The binder in this tutorial covers a patch of strands and loops on a MoaD/ThiS family protein from a Thermoprotei archaeon. Leucine, isoleucine, methionine and proline give this surface a nonpolar middle, with acidic and basic side chains around its rim. The starting design, a minibinder of 86 residues, lays two helices across it.

Target sequence: MIVNDSSMRLYVRFYARIKEEMGREAVNLNVKGSAMNIIDLLRILSKDKKMRKGTLIDYYLQGKLLIAVNEEIIRRNEEGKLILKDGDIIDIMPLPSGG

Starting binder sequence: SLSMGNLSDEGLKILQVVYRNMRAKSKKAKETGSESSGIIDKFVAARQDILQNAKDAKEARAMAEKFLREQGIDPAALDKPLEPPQ

This is the structural model for those sequences.
Amino acid sequence: MIVNDSSMRLYVRFYARIKEEMGREAVNLNVKGSAMNIIDLLRILSKDKKMRKGTLIDYYLQGKLLIAVNEEIIRRNEEGKLILKDGDIIDIMPLPSGG
Amino acid sequence: SLSMGNLSDEGLKILQVVYRNMRAKSKKAKETGSESSGIIDKFVAARQDILQNAKDAKEARAMAEKFLREQGIDPAALDKPLEPPQ
């Protein structure tokens, strides 16, 4: 029996230092359930995966990530507000700290 | 506009256009089997440089134009407004 649950397919790409430390260029996610924002996505991607100086969500909280959704760069204070939708493509890039 | 974290909406729109053009360049390089490594990294570095050193949107635009020329992209791309998909 095919279960036709509500789900969201996301394609996440990693660049430069983030790609190297995540050990992969991209991931396809199927996420079920309620609405999910960019912060929620970062927490999922951080589960059981440590990078050189912490998890991906730690890098975000330290201001070390530049995030784009469907080729639109998301302003710093809007990552928690943007609700992701099926088919979204998320690019995660490094932002040099201290500068 | 101001330094990191304070760049005006106009300055941020300039950087968004640069990003879209660098994405297009990266996509084309992958499609043709050309070297695509580091293309987006160059955009990240240029964005940081502009955010740290541009005093206002006019200077940010000048820096973006210089960067685009260095990437082989016609700076006239900055004259095209961003439109949401319909």

All structures here are computed rather than measured, and the effect of each substitution is inferred from how a model rates the interface. Each step starts from the best design so far and is compared with it.

## Step 1: Y19V+D41I

Y19, on the binder's first helix, packs against target A68, E71, I73 and M93 and hydrogen bonds to target D91. Binder D41, on the second helix, rests on target A16. With Y19V+D41I in place, predicted binding falls.

The model cannot place this variant reliably, so its contacts are unknown. Valine lacks tyrosine's reach and hydroxyl, and isoleucine removes a charge, so either could be responsible.

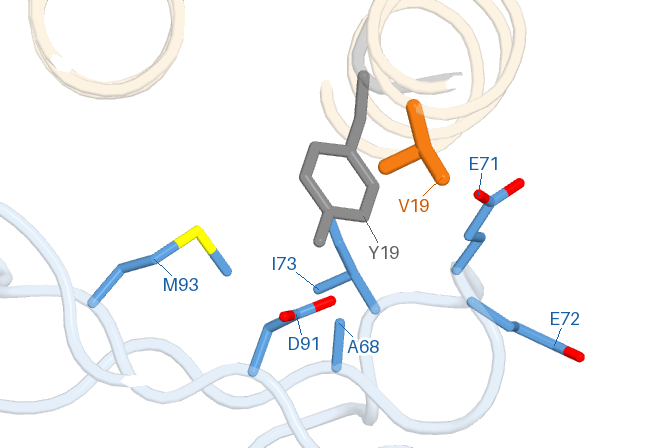
Y19V overlaid on the earlier pose near target A68, E71, I73, D91 and M93, with the old side chain gray, the new one orange and target residues blue. Dashes in these pictures mark polar contacts in a single prediction; the text follows the consensus of the predictions, so the two can differ.

## Step 2: M4L

Binder M4 lies in a loop near the start of the chain and has no consistent contact with the target. M4L renders the binder neither more nor less potent in the prediction.

The variant's pose is uncertain, but a level result is plausible when one nonpolar side chain replaces another at a loosely engaged position. M4 is retained.

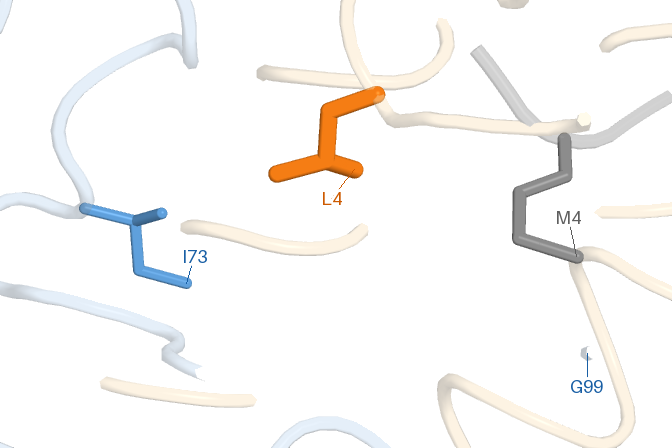
M4L overlaid on the earlier pose, with target I73 and G99.

## Step 3: Y19R

This substitution alone replaces the binder tyrosine that lies across target A68, E71, I73 and M93 and bonds to D91. What Y19R produces is weaker predicted binding.

No dependable pose emerges. Arginine could in principle pair with the target's nearby acids, but its flexible, charged side chain is probably a poor substitute for a flat ring on this largely nonpolar spot.

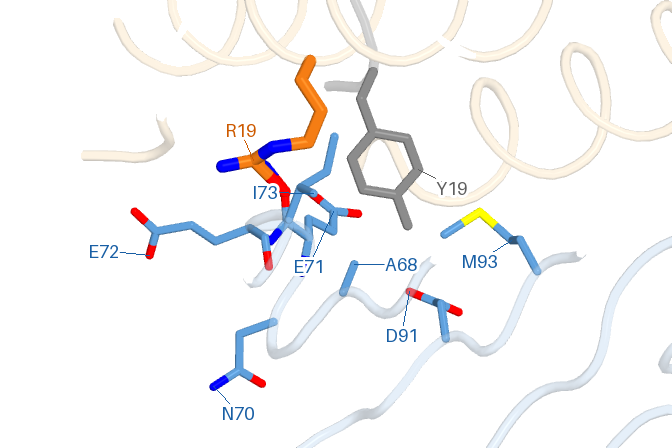
Y19R with target A68, E71, I73, D91 and M93.

## Step 4: R20Y+Q52Y

Binder R20, on the first helix, only grazes target E71, and binder Q52, on the second, just brushes target G99. The computed binding verdict on R20Y+Q52Y: worsened.

The variant has no settled placement. Large aromatic side chains do not automatically add useful packing at an interface's edge, though this pair cannot show which one is at fault.

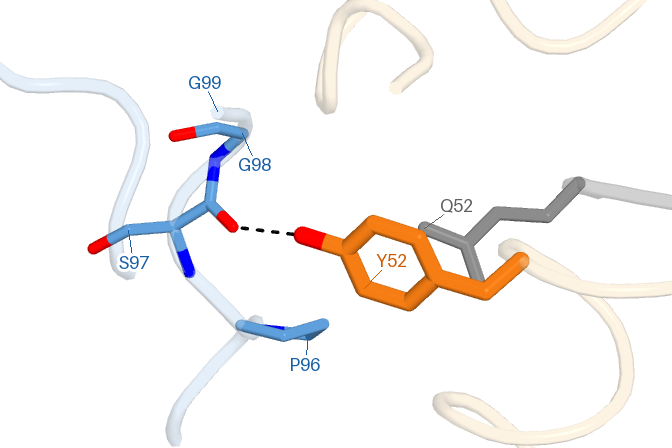
Q52Y with target P96, S97, G98 and G99.

## Step 5: R20E

Here the binder arginine that lightly touches target E71 becomes a glutamate. Carrying R20E, the binder is expected to bind worse than the best design so far.

Its contacts cannot be read with confidence. Both substitutions tried here remove a positive charge beside target E71 and E72, and glutamate probably adds repulsion. Charge can matter even where direct contact is light.

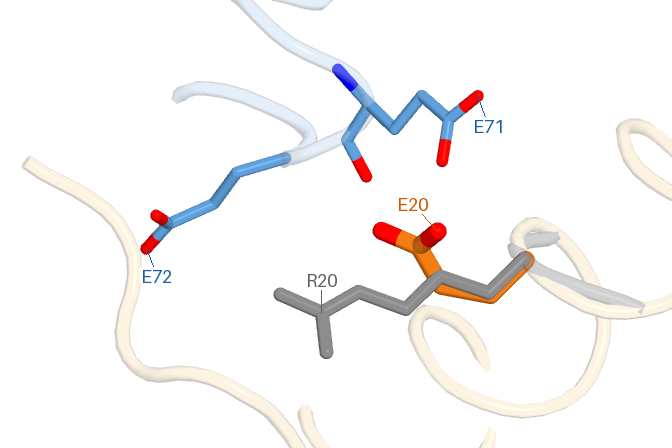
R20E overlaid on the earlier pose, with target E71 and E72.

## Step 6: Q16R

Q16, on the binder's first helix, hydrogen bonds to the backbone of target E71 and I73 and packs against E72. With Q16R in place, modelled binding drops.

The model finds no convincing arrangement. Glutamine's amide can both donate and accept hydrogen bonds, which suits an exposed stretch of backbone. Arginine is longer and its tip only donates, so it probably cannot reproduce that fit.

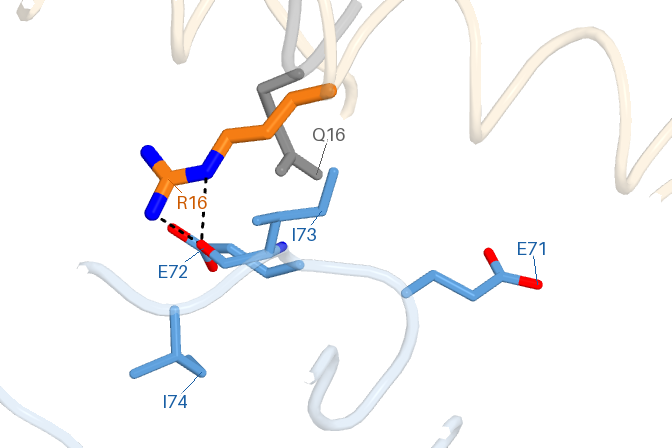
Q16R with target E71, E72, I73 and I74.

## Step 7: Q16T

The same binder glutamine, bonded to the backbone on either side of target E72, now becomes threonine. Q16T leaves the binder less potent, by prediction, at binding the target.

Again the pose is unresolved. Threonine is polar but short, and likely cannot reach the backbone groups that glutamine holds. The starting design remains the best so far.

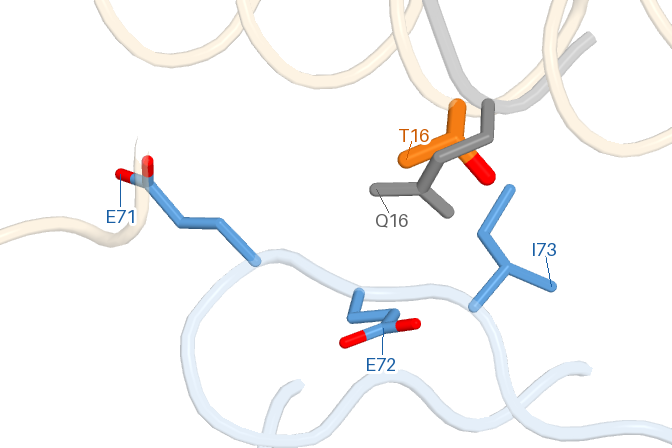
Q16T with target E71, E72 and I73.

## Step 8: R47K+Q48D

These neighbors sit on the binder's second helix, where R47 packs against target L66 and Q48 against target P96. What R47K+Q48D produces is much tighter predicted binding.

K47 keeps L66, adds packing on target L95 and hydrogen bonds to the backbone of target P94, while D48 stays on P96. Elsewhere, binder D41 gains a salt bridge to target K19, and binder M4 reaches target L66. Binder F43 trades target I73 for M93, which binder I40 no longer touches.

These shifts suggest that the second helix settles into a better fit, although the credit cannot be divided between the substitutions. Both are carried forward.

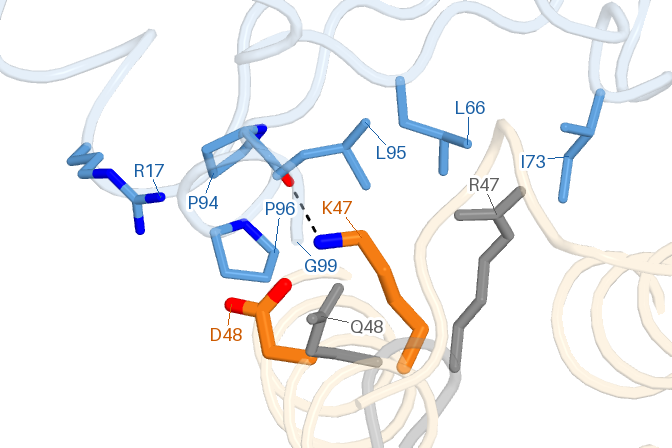
R47K+Q48D with target L66, P94, L95 and P96.

## Step 9: Q16K+D48K

Binder Q16 holds the backbone of target E71 and I73, and the newly installed D48 leans on target P96. The predicted binding verdict with both turned to lysine: greatly worsened.

No trustworthy pose remains. The pair removes the glutamine amide and reverses a charge on the second helix, so it may disturb both helices' hold at once.

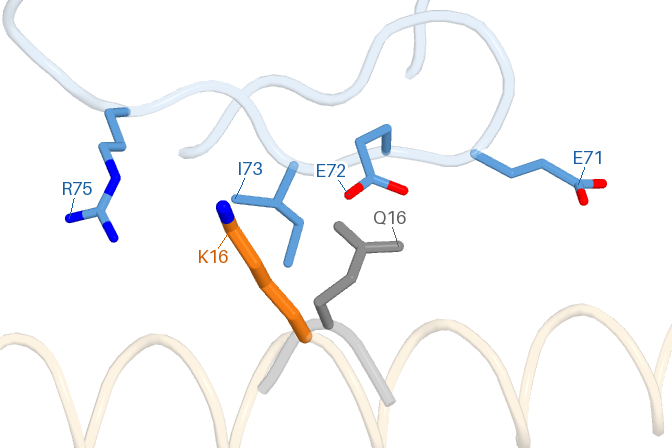
Q16K with target E71, E72, I73 and R75.

## Step 10: V44E

V44, on the binder's second helix, nestles against target A16, M93 and P94. Carrying V44E, the binder is predicted to bind less well than the best design so far.

E44 touches target Y15, A16 and M93 but not P94. One turn away, binder D41 loses its packing and backbone hydrogen bond at target A16, along with its salt bridge to target K19. A carboxylate is probably costly in this nonpolar site, and may also unsettle the nearby aspartate.

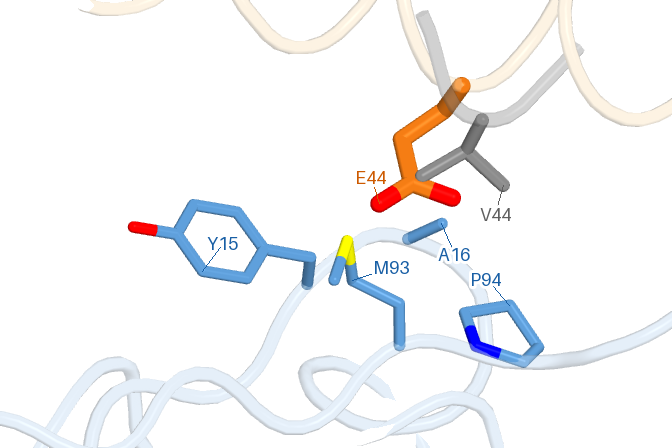
V44E with target Y15, A16, M93 and P94.

## Step 11: L15A+Y19T

On the first helix, binder L15 makes only glancing contact with target I73, while Y19 spans target A68, E71, I73 and M93 and bonds to D91. With L15A+Y19T in place, computed binding falls sharply.

The model cannot dock the variant with confidence. Threonine has a hydroxyl but neither the ring nor the reach of tyrosine, a likely cost given the earlier results at this position. Shortening L15 may contribute too.

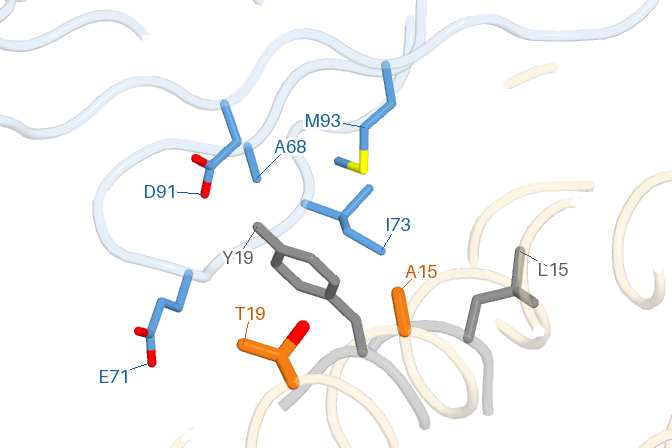
L15A+Y19T overlaid on the earlier pose, with target A68, E71, I73, D91 and M93.

## Step 12: R20A+D41S

In the best design so far, binder R20 hydrogen bonds to the backbone of target E71. Binder D41 packs on target A16, bonds to its backbone and forms a salt bridge with target K19. R20A+D41S renders the binder less potent in the model.

Neither small replacement keeps a steady contact, and binder V44 loses its hold on target A16. Giving up polar links on both helices probably explains the decline, with each one's share unknown.

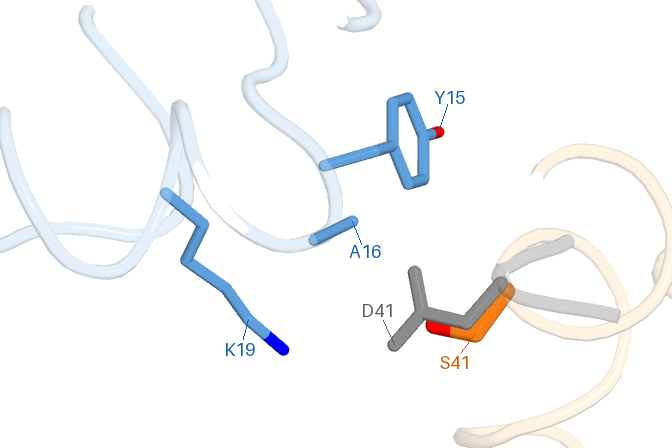
D41S with target Y15, A16 and K19.

## Step 13: D41E+K47R

Both substitutions preserve charge. Binder D41 engages target A16 and K19, while binder K47 packs on target L66 and L95 and bonds to the backbone of P94. What D41E+K47R produces is far weaker predicted binding.

E41 and R47 keep the same partners, and the only contact lost is between binder V44 and target A16. The contacts do not explain so large a drop. The bigger side chains may fit less comfortably, but neither is tested alone in this design.

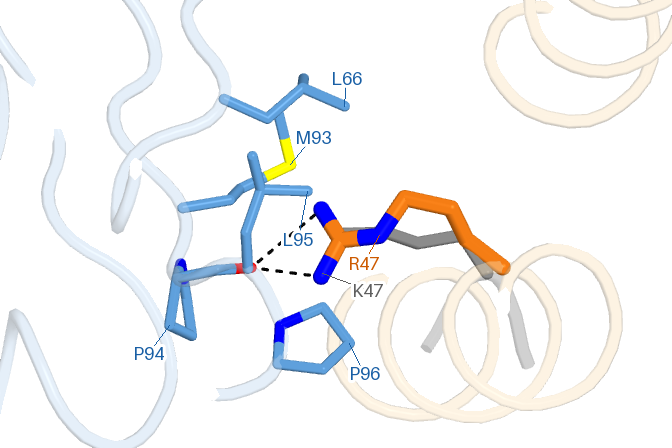
K47R with target L66, M93, P94, L95 and P96.

## Step 14: P85R

P85, in the loop at the binder's far end, packs against target E71. The modelled binding verdict on P85R: steady.

R85 packs on target E72 and forms a salt bridge with it. An exposed ion pair on a flexible tail may gain little over contact with water, which could explain the level result. P85 stays.

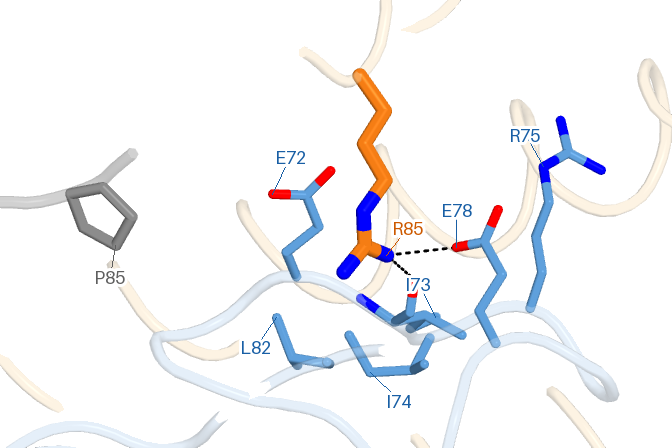
P85R with target E72, I73, I74 and R75, the old binder overlaid on the new pose.

## Step 15: I40M

I40, on the binder's second helix, packs against the ring of target Y15. Carrying I40M, the binder is expected to bind better than the best design so far.

M40 packs on the same tyrosine. Binder P85 gains contact with target N70, while binder R23 loses its hydrogen bond to target Y15. These contacts offer no clear explanation, though flexible, unbranched methionine may mold to the ring better than isoleucine. I40M is carried forward.

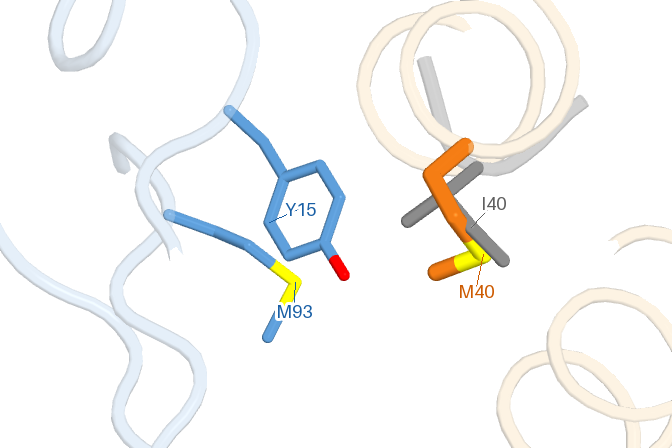
I40M with target Y15 and M93.

## Step 16: Q16K

Lysine is now tried alone in place of binder Q16, which still packs on target E72 and bonds to the backbone of E71 and I73. With Q16K in place, predicted binding declines.

K16 forms a salt bridge with target E72 and packs on I73, but the backbone hydrogen bonds disappear, as does binder L12's contact with target I73. Together with the arginine and threonine results, this suggests that the amide's fit to the backbone is worth more than a new charge pair.

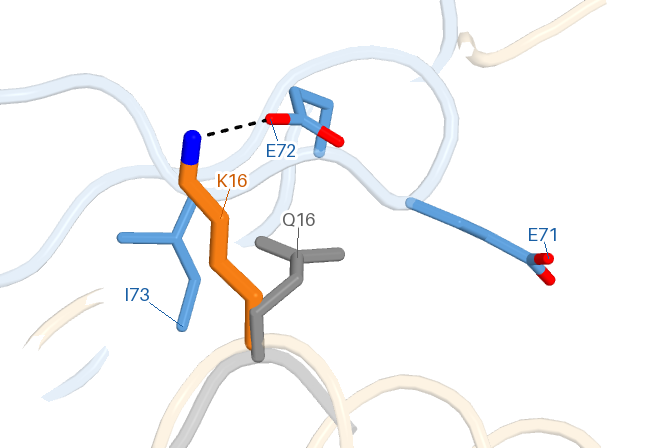
Q16K with target E71, E72 and I73.

## Step 17: N21Q

N21 is on the binder's first helix and makes no lasting contact with the target. N21Q leaves the binder's predicted potency about the same.

Q21 finds no steady partner either, so lengthening this amide probably changes little at the interface. N21 is retained.

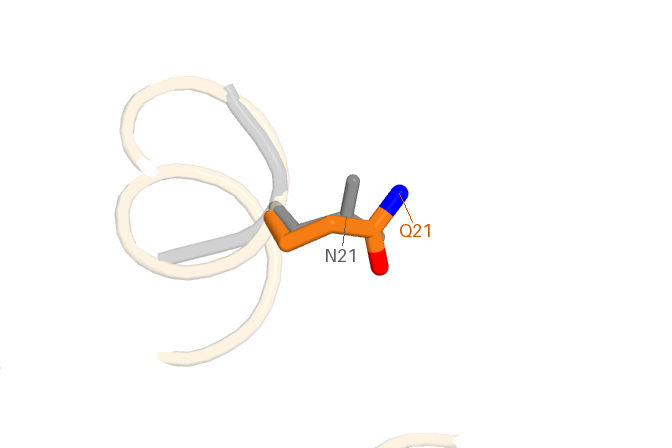
N21Q, with no target residue close enough to be drawn.

The best design overall is the one from step 15, carrying I40M+R47K+Q48D. It has a confidently modelled interface and is predicted to bind far better than the starting design.

Final binder sequence: SLSMGNLSDEGLKILQVVYRNMRAKSKKAKETGSESSGIMDKFVAAKDDILQNAKDAKEARAMAEKFLREQGIDPAALDKPLEPPQ

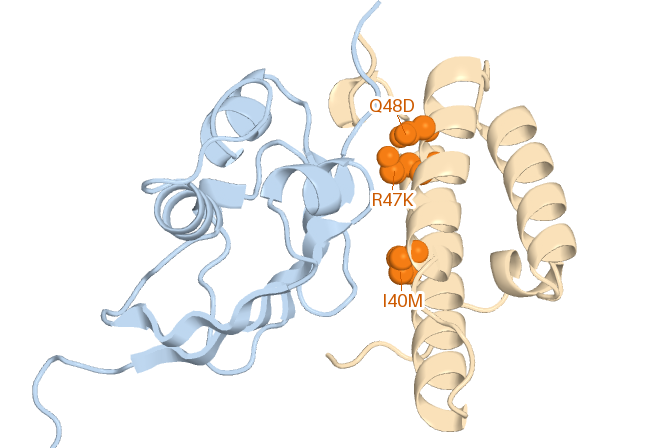
The final complex, with the target pale blue, the binder pale orange and the side chains that differ from the start as orange spheres.

On the first helix, the predictions favor glutamine at position 16 to bond to the backbone of target E71 and I73, and tyrosine at 19 to cover target A68, I73 and M93 while reaching D91. They also favor arginine at 20, beside the acidic loop. Binder D9 pairs with target R75, and binder R23 and K27 with target E71, though these positions are untested.

On the second helix, they favor methionine at 40 against target Y15 and a compact nonpolar residue such as valine at 44 against target A16, M93 and P94. Aspartate at 41 serves target A16 and K19, although it is only ever replaced alongside another residue. Lysine at 47 and aspartate at 48, as a pair, bring the largest predicted gain, along target L66 and P94 to P96.

The predictions disfavor replacing binder Q16 or Y19, putting an acid at 20 or 44, and making the seemingly conservative D41E+K47R exchange. The substitutions tried at binder positions 4, 21 and 85 make little computed difference. Overall, the models favor close packing and backbone hydrogen bonds on this target, and an added salt bridge is no guarantee of a gain.